A protein surface that mixes charged side chains, small hydrophobic groups and exposed backbone poses a chemical problem: a binder must cover the greasy parts while compensating every polar group it strips of water. Here that surface belongs to a MobA-like NTP transferase domain-containing protein from Rhodobacterales, and the binder is a nanobody.

Target sequence: MDRIGAIILAAGLSRRMKERNKLLLPIGGVPMIRHVVETYLAAIDGEVCVVTGFEAVRVDAALAGLPVRLVHNEDFEKGQPFSVRAGLLEAPNATHFLIGLGDQPQIKAGDLRALIKAHLNGDPAKISIPYQGGLRGNPIIVPWGMRARLLSDKANPGCGKFTRANPDLVQHVPLSQPGFFNDIDTPAAFAAYQKIASEGVRP

Starting nanobody: EVQLVESGGGLVQPGRSLTLSCAASGFTFRLYTMGWYRQAPGKQRELVAAILKKYKEYADSVKGRFTISRDNAKNSIYLQMNSLRPEDTALYYCAAHDRRYILKPYWGQGTQVTVSS

Predicted structure:
């Protein structure tokens, strides 16, 4: 029986947002990271883990009351690959797990379910990556069998180098939903998304 | 029964120092994230400082002036507040929460700090 978990990366610095942690900015009165985590919780039945780092205590507070497990990455200043490593070391008890970004609020629960369906209908022993027009998206799906291999390179952690070096272990999933390919990384992008979110109802 | 008891608040002149203490009981102290929050009249409660193992986190407005510390043997946290300013005037709360699953934090009753000439 397939059991789908998630690792959500919420440890990074918001350098292009300058002095503001973008994950804590409100979307419809709710911090961005809380919105994203609620979307994953609505999409899967398995364990959701959130990897924190920068402003971890404020991020924890934004997630209060949600049924998630928190993992702190003390090496968050070393970059996203080290947050992926921290998440993999404490990975959810699952046969497959999503690895996603806390700054993609446009992803809907139905989008995540479509990615999961495509993964299981393809080769579920491979890493599944959303793909459109030459662009890789997030989240990706990692089968549990790949966890040890991803952890083996301590100098080059994370999934980026591994998946590029091992294309035979990867399946690209053609998906057109824009949420997989867009993150909020500037004040202008945030303002644009906030306007769209205030005009629509989320699924 | 979880208890968090703050002490050390008071009235001080600008530029002076205070040390706040919070004594905790009713849980395995070293496993919890501990912190100080404050609430000025008409404002929302805000994080001042927190400690998660060795990781310390401060509000930007207090960096370089305030220091949080933890003594696991005494089940206590402290906030050393130097170079106090009138805008530091607030009710200061001790807080504790278990990171293994995010539950509502436990709160103390608060201790008042007033900074005025």
């Amino acid at each position: 029986m397939d059991r789908i978990g998630a690792i959500i990366l919420a440890a990074g610095l918001s350098r292009r947002m300058k002095e503001r942690n973008k994950l804590l900015l409100p979307i419809g009165g709710v911090p961005m990271i809380r919105h994203v985590v609620e979307t994953y919780l609505a999409a899967i039945d398995g364990e959701v883990c959130v990897v924190t780092g920068f402003e971890a205590v404020r991020v924890d507070a934004a997630l209060a009351g949600l049924p998630v497990r928190l993992v702190h990455n003390e090496d968050f200043e070393k970059g996203q690959p080290f947050s992926v490593r921290a998440g993999l070391l404490e990975a959810p008890n699952a046969t497959h797990f999503l690895i996603g970004l806390g700054d993609q609020p446009q992803i809907k629960a139905g989008d995540l379910r479509a990615l999961i369906k495509a993964h299981l209908n393809g080769d579920p022993a491979k890493i599944s990556i959303p793909y459109q027009g030459g662009l890789r998206g997030n989240p990706i799906i990692v089968p549990w069998g790949m966890r040890a291999r991803l952890l083996s390179d301590k100098a080059n952690p994370g999934c980026g180098k591994f998946t590029r070096a091992n294309p035979d272990l990867v399946q690209h999933v053609p998906l057109s939903q824009p949420g997989f390919f867009n993150d909020i990384d500037t004040p202008a992008a945030f303002a644009a998304y906030q306007k769209i979110a205030s005009e629509g109802v989320r699924p | 029964e979880v208890q968090l008891v703050e002490s050390g608040g008071g009235l001080v002149q600008p530029g002076r120092s205070l040390t706040l203490s919070c004594a905790a009981s009713g849980f395995t102290f070293r496993l919890y994230t501990m912190g100080w929050y404050r609430q000025a009249p008409g404002k929302q409660r805000e994080l001042v400082a927190a400690i998660l193992k060795k990781y310390k986190e401060y509000a930007d407005s207090v960096k370089g002036r305030f220091t949080i510390s933890r003594d696991n043997a005494k089940n206590s946290i402290y906030l050393q507040m130097n170079s106090l300013r009138p805008e530091d005037t607030a009710l200061y709360y001790c807080a504790a929460h278990d990171r293994r699953y995010i539950l509502k934090p436990y709160w103390g009753q608060g201790t008042q700090v007033t900074v005025s000439s």

Every structure and binding verdict here comes from computation, with nothing measured. Numbering runs sequentially along each chain, without an antibody scheme. Each round makes swaps in the reference, the best nanobody so far.

Round 1 makes L103V in CDR3, the third binding loop. The leucine's contacts are unknown because the starting design cannot be placed reliably. Against the target, the variant is predicted to perform better than the start, and it becomes the reference. V103 rests against target A64 and L70 and forms a backbone-to-backbone hydrogen bond with target G65. The shorter side chain may help this version of the loop settle.

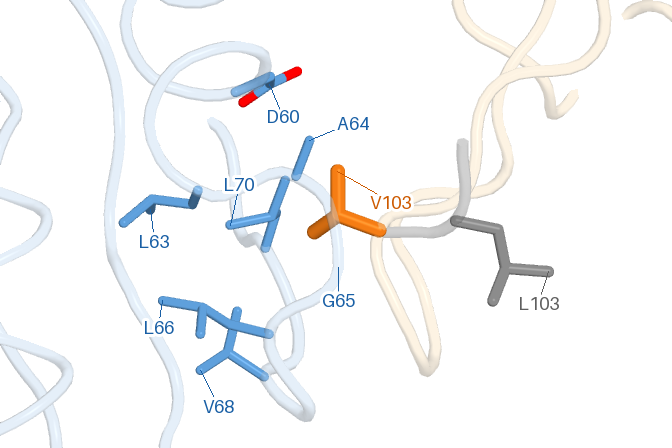
L103V near target A64, G65 and L70, with the old side chain gray, the new one orange and target residues blue. Only one of the repeated predictions is pictured each time, with dashes for its possible hydrogen bonds; the text counts only contacts that most of the models share.

Round 2 makes R100D in CDR3, where the arginine only grazes target R69. With this swap, the target is expected to find the nanobody a far looser partner. No dependable pose emerges. An acid near an arginine might look attractive, and the sparse contacts do not explain the loss.

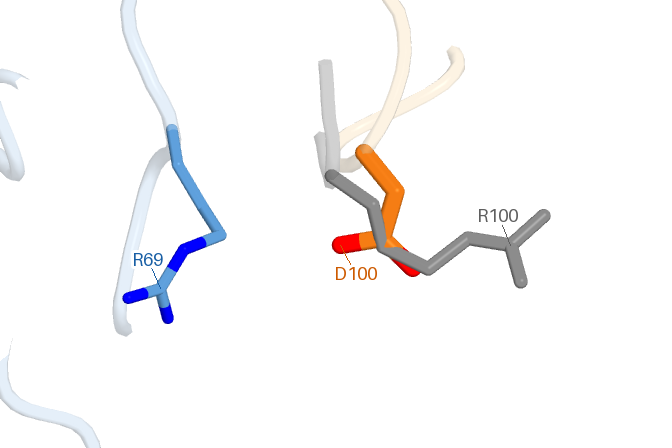
R100D laid onto the earlier pose, beside target R69.

Round 3 makes Y55S in CDR2. The tyrosine hydrogen-bonds to the backbone of target E55 and lies against target A56, H72 and F76. The predicted outcome, compared with the reference, is a large loss, with no reliable placement. Serine keeps a hydroxyl but probably lacks the reach and surface to replace the ring.

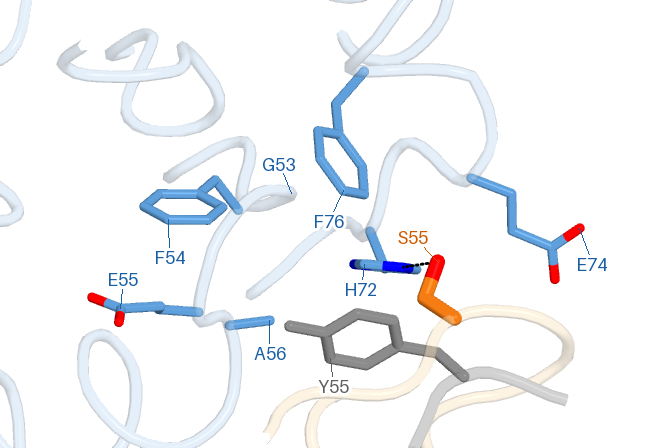
Y55S among target E55, A56, H72 and F76.

Round 4 makes L52W in CDR2, where leucine leans on target H72. The swap is expected to leave binding about as is, and it is not kept. Tryptophan still meets that histidine, but the pose shifts. Binder T33 gains a hydrogen bond to target D60, binder K53 a salt bridge to target E74, and binder I102 contact with target V68. Meanwhile binder L47 leaves target R58, and binder Y55 loses target E55 and F76. The gains and losses plausibly cancel.

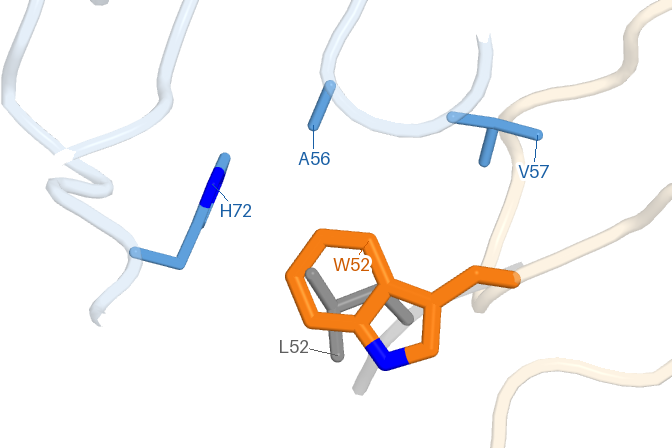
L52W beside target A56, V57 and H72.

Round 5 makes R100A, again replacing the arginine that skims target R69. Modelled binding deteriorates sharply, and the pose becomes uncertain. Since both acidic and neutral replacements suffer, arginine may contribute through loop shape or overall charge, though its contacts cannot confirm this.

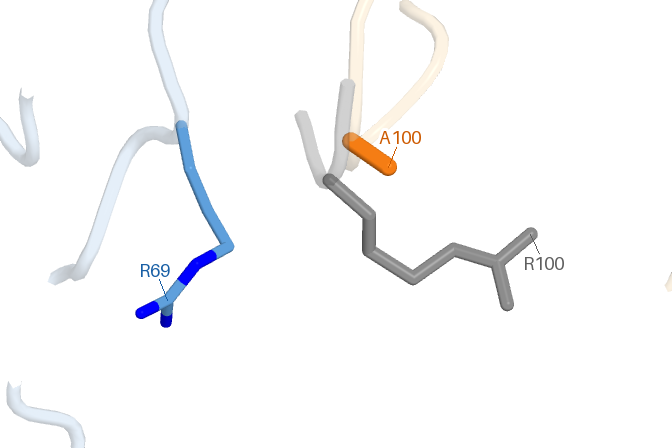
R100A overlaid on the earlier pose, with target R69.

Round 6 makes H97Y + V103L in CDR3. The histidine hydrogen-bonds to target D60, while the valine contacts target A64, G65 and L70. In the prediction, the pair stabilizes the complex, and both swaps are carried forward. Y97 keeps the hydrogen bond and also presses against target D60. L103 retains valine's contacts and adds target D60 and L63. This design differs from the start only by H97Y, so tyrosine helps when 103 is leucine, perhaps by combining bonding with packing. The effect of restoring leucine is not isolated.

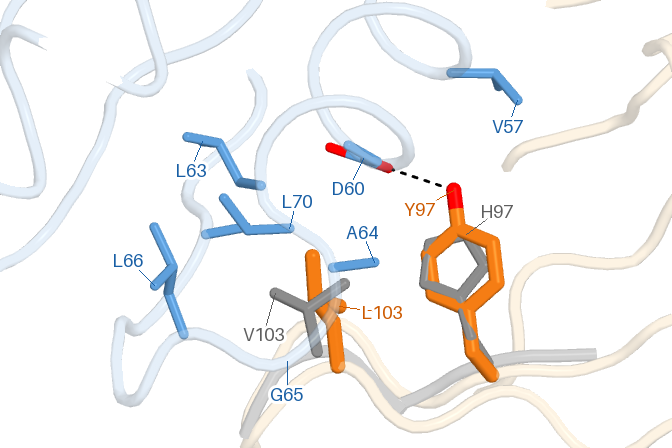
H97Y + V103L with target D60, L63, A64, G65 and L70.

Round 7 makes L103G. The leucine touches target D60, L63, A64 and L70, and its backbone bonds to target G65. The variant is predicted to perform far worse than the reference and has no trustworthy pose. Glycine removes the side chain and frees the backbone, which may leave the loop too flexible.

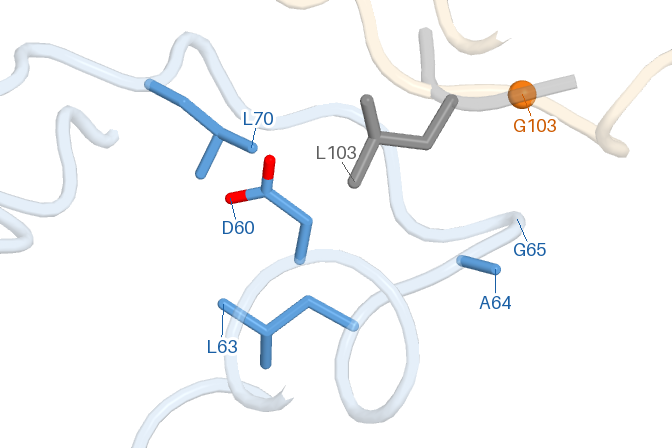
L103G near target D60, L63, A64, G65 and L70.

Round 8 tries L52W in the current reference, where leucine still meets target H72. This time the nanobody is predicted to become a much looser partner, with no settled placement. Perhaps the altered CDR3 cannot accommodate the shift seen in round 4. A swap's effect depends on its background.

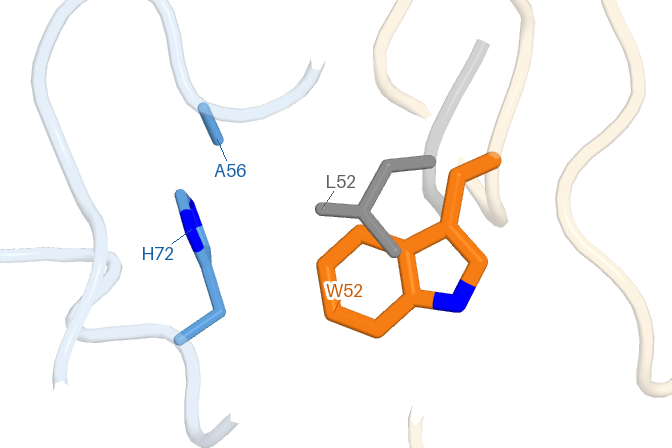
L52W next to target A56 and H72.

Round 9 makes Y55L, replacing the tyrosine that bonds to target E55's backbone and contacts target H72 and F76. The computed outcome is a large loss, and no contacts can be assigned. Hydrophobicity alone seems no more adequate here than serine's hydroxyl alone.

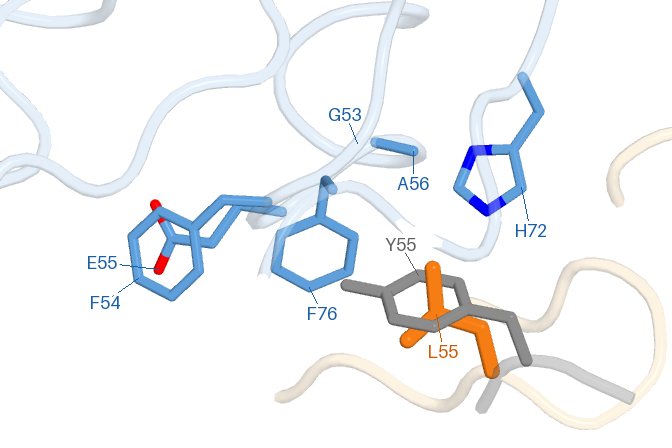
Y55L among target E55, H72 and F76.

Round 10 makes A59T in CDR2, where alanine brushes target R58. Binding is expected to stay much the same, and alanine is retained. Threonine makes no consistent contact, suggesting that this position lies at the interface's fringe.

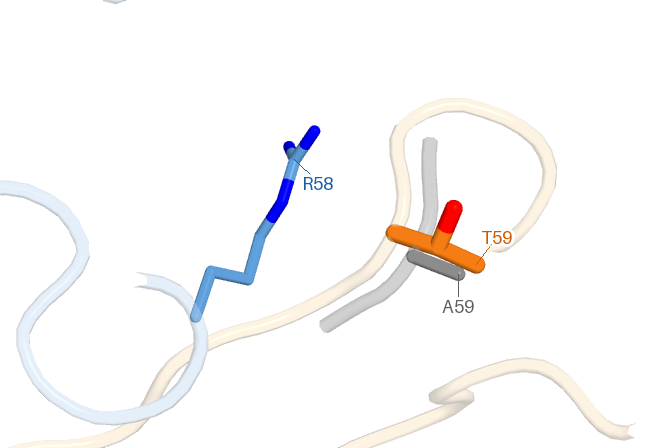
A59T beside target R58.

Round 11 makes Y55N + L103Q. The tyrosine engages target E55, H72 and F76, and the leucine engages target D60, L63, A64, G65 and L70. Predicted binding deteriorates greatly, leaving no credible pose. Losing the tyrosine could suffice, given earlier rounds, but the two effects cannot be separated.

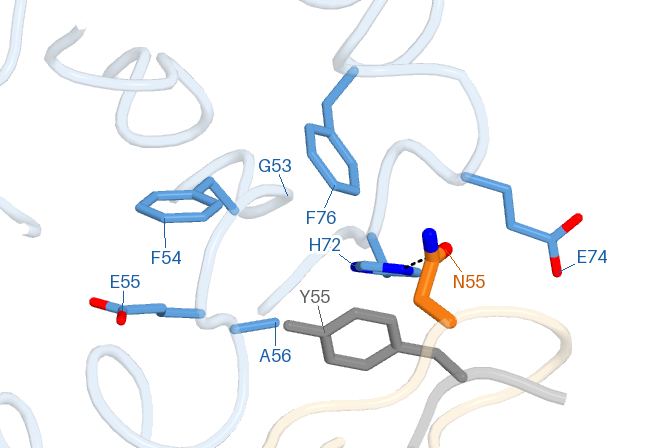
Y55N with target E55, A56, H72 and F76.

Round 12 makes L52T, replacing the leucine against target H72. The swap destabilizes the modelled complex and is dropped. Threonine gains a hydrogen bond to target E74, but binder R99 loses its packing against target D60, and binder L103 loses target L63 and the backbone bond to target G65. The new bond apparently does not repay the disturbance to CDR3.

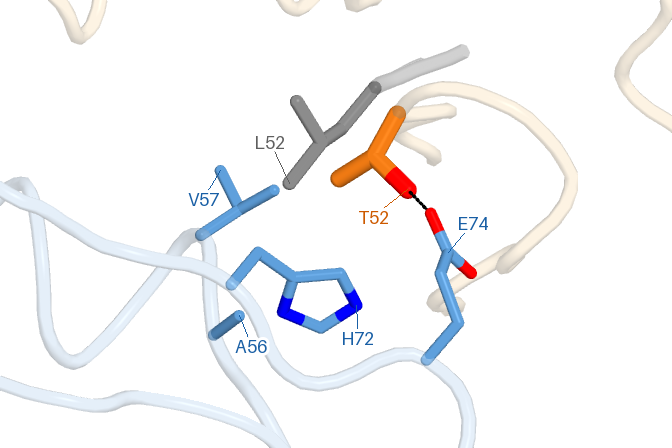
L52T near target H72 and E74.

Round 13 makes T33V in CDR1, where threonine lightly touches target V57. The variant is predicted to perform better than the reference and replaces it. Valine's contact is equally light. Binder Y55 regains target A56, while binder R99 loses a backbone bond to target L70, and binder I102 and L103 lose target P67 and L63, respectively. Exchanging a hydroxyl for a methyl may suit the nonpolar neighbor, but the contacts give no clear explanation.

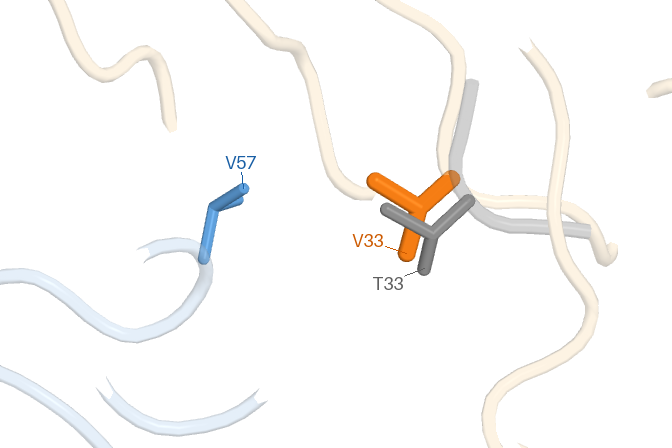
T33V beside target V57.

Round 14 makes I102F in CDR3, where isoleucine nestles against target L63 and L70. The target is expected to find this an essentially unchanged partner, so isoleucine stays. Phenylalanine meets target P67 instead, probably trading one hydrophobic contact for another.

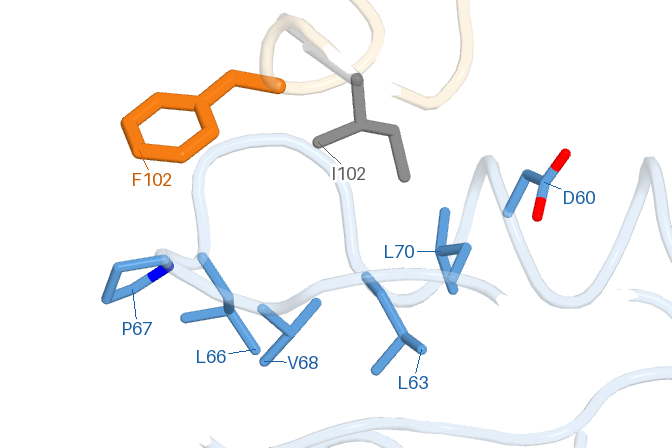
I102F among target L63, P67 and L70.

Round 15 makes Y97K, replacing the tyrosine that both bonds to and covers target D60. The predicted outcome is a large loss, without a reliable pose. Although lysine could pair with the acid, its flexible chain is probably a poor substitute for the ring of tyrosine or histidine.

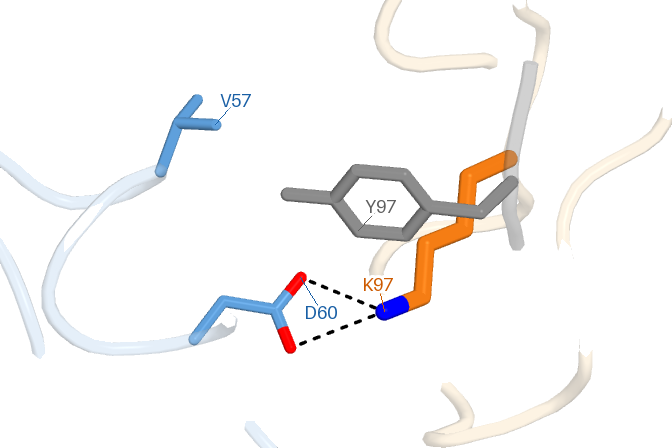
Y97K near target V57 and D60.

Round 16 makes L103S, where leucine now rests against only target A64. The swap is expected to improve binding and is kept. Serine just grazes target A64 and G65, so added packing cannot explain the gain. A small polar residue may suit a partly exposed position while restraining the backbone more than glycine does.

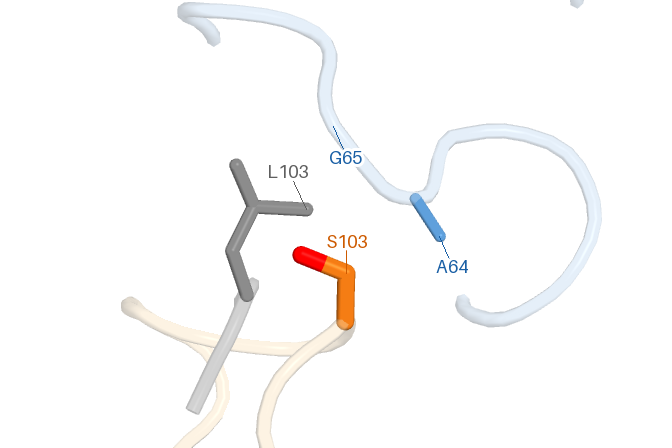
L103S beside target A64 and G65.

The best design in the series carries T33V + H97Y + L103S and is predicted to bind far better than the start, with a confidently modelled interface.

Final nanobody: EVQLVESGGGLVQPGRSLTLSCAASGFTFRLYVMGWYRQAPGKQRELVAAILKKYKEYADSVKGRFTISRDNAKNSIYLQMNSLRPEDTALYYCAAYDRRYISKPYWGQGTQVTVSS

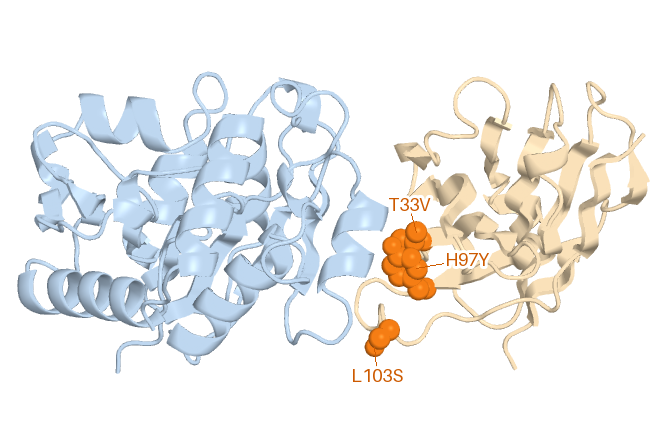
The final complex, with the target pale blue, the binder pale orange and the side chains changed by T33V + H97Y + L103S as orange spheres.

The predictions favor tyrosines at binder positions 55 and 97, each combining a hydrogen bond with packing. Y55 bonds to target E55's backbone and lies against target A56, H72 and F76, while Y97 engages target D60. Complementary charges accompany them in the model, though neither was varied. Binder E57 pairs with target R58 and bonds to the target backbone from A56 to R58, and binder R99 pairs with target D60 and bonds to target T52.

Around these, the predictions favor modest nonpolar side chains on the binder: valine at 33, leucine at 52 and isoleucine at 102, where phenylalanine also serves. They also favor arginine at 100, despite its scant contact, and serine at 103 in the final background. They argue against removing either tyrosine ring, putting glycine at 103, or placing threonine at 52, where tryptophan is at best neutral. They also caution against choosing a charge simply because its opposite lies nearby on the target.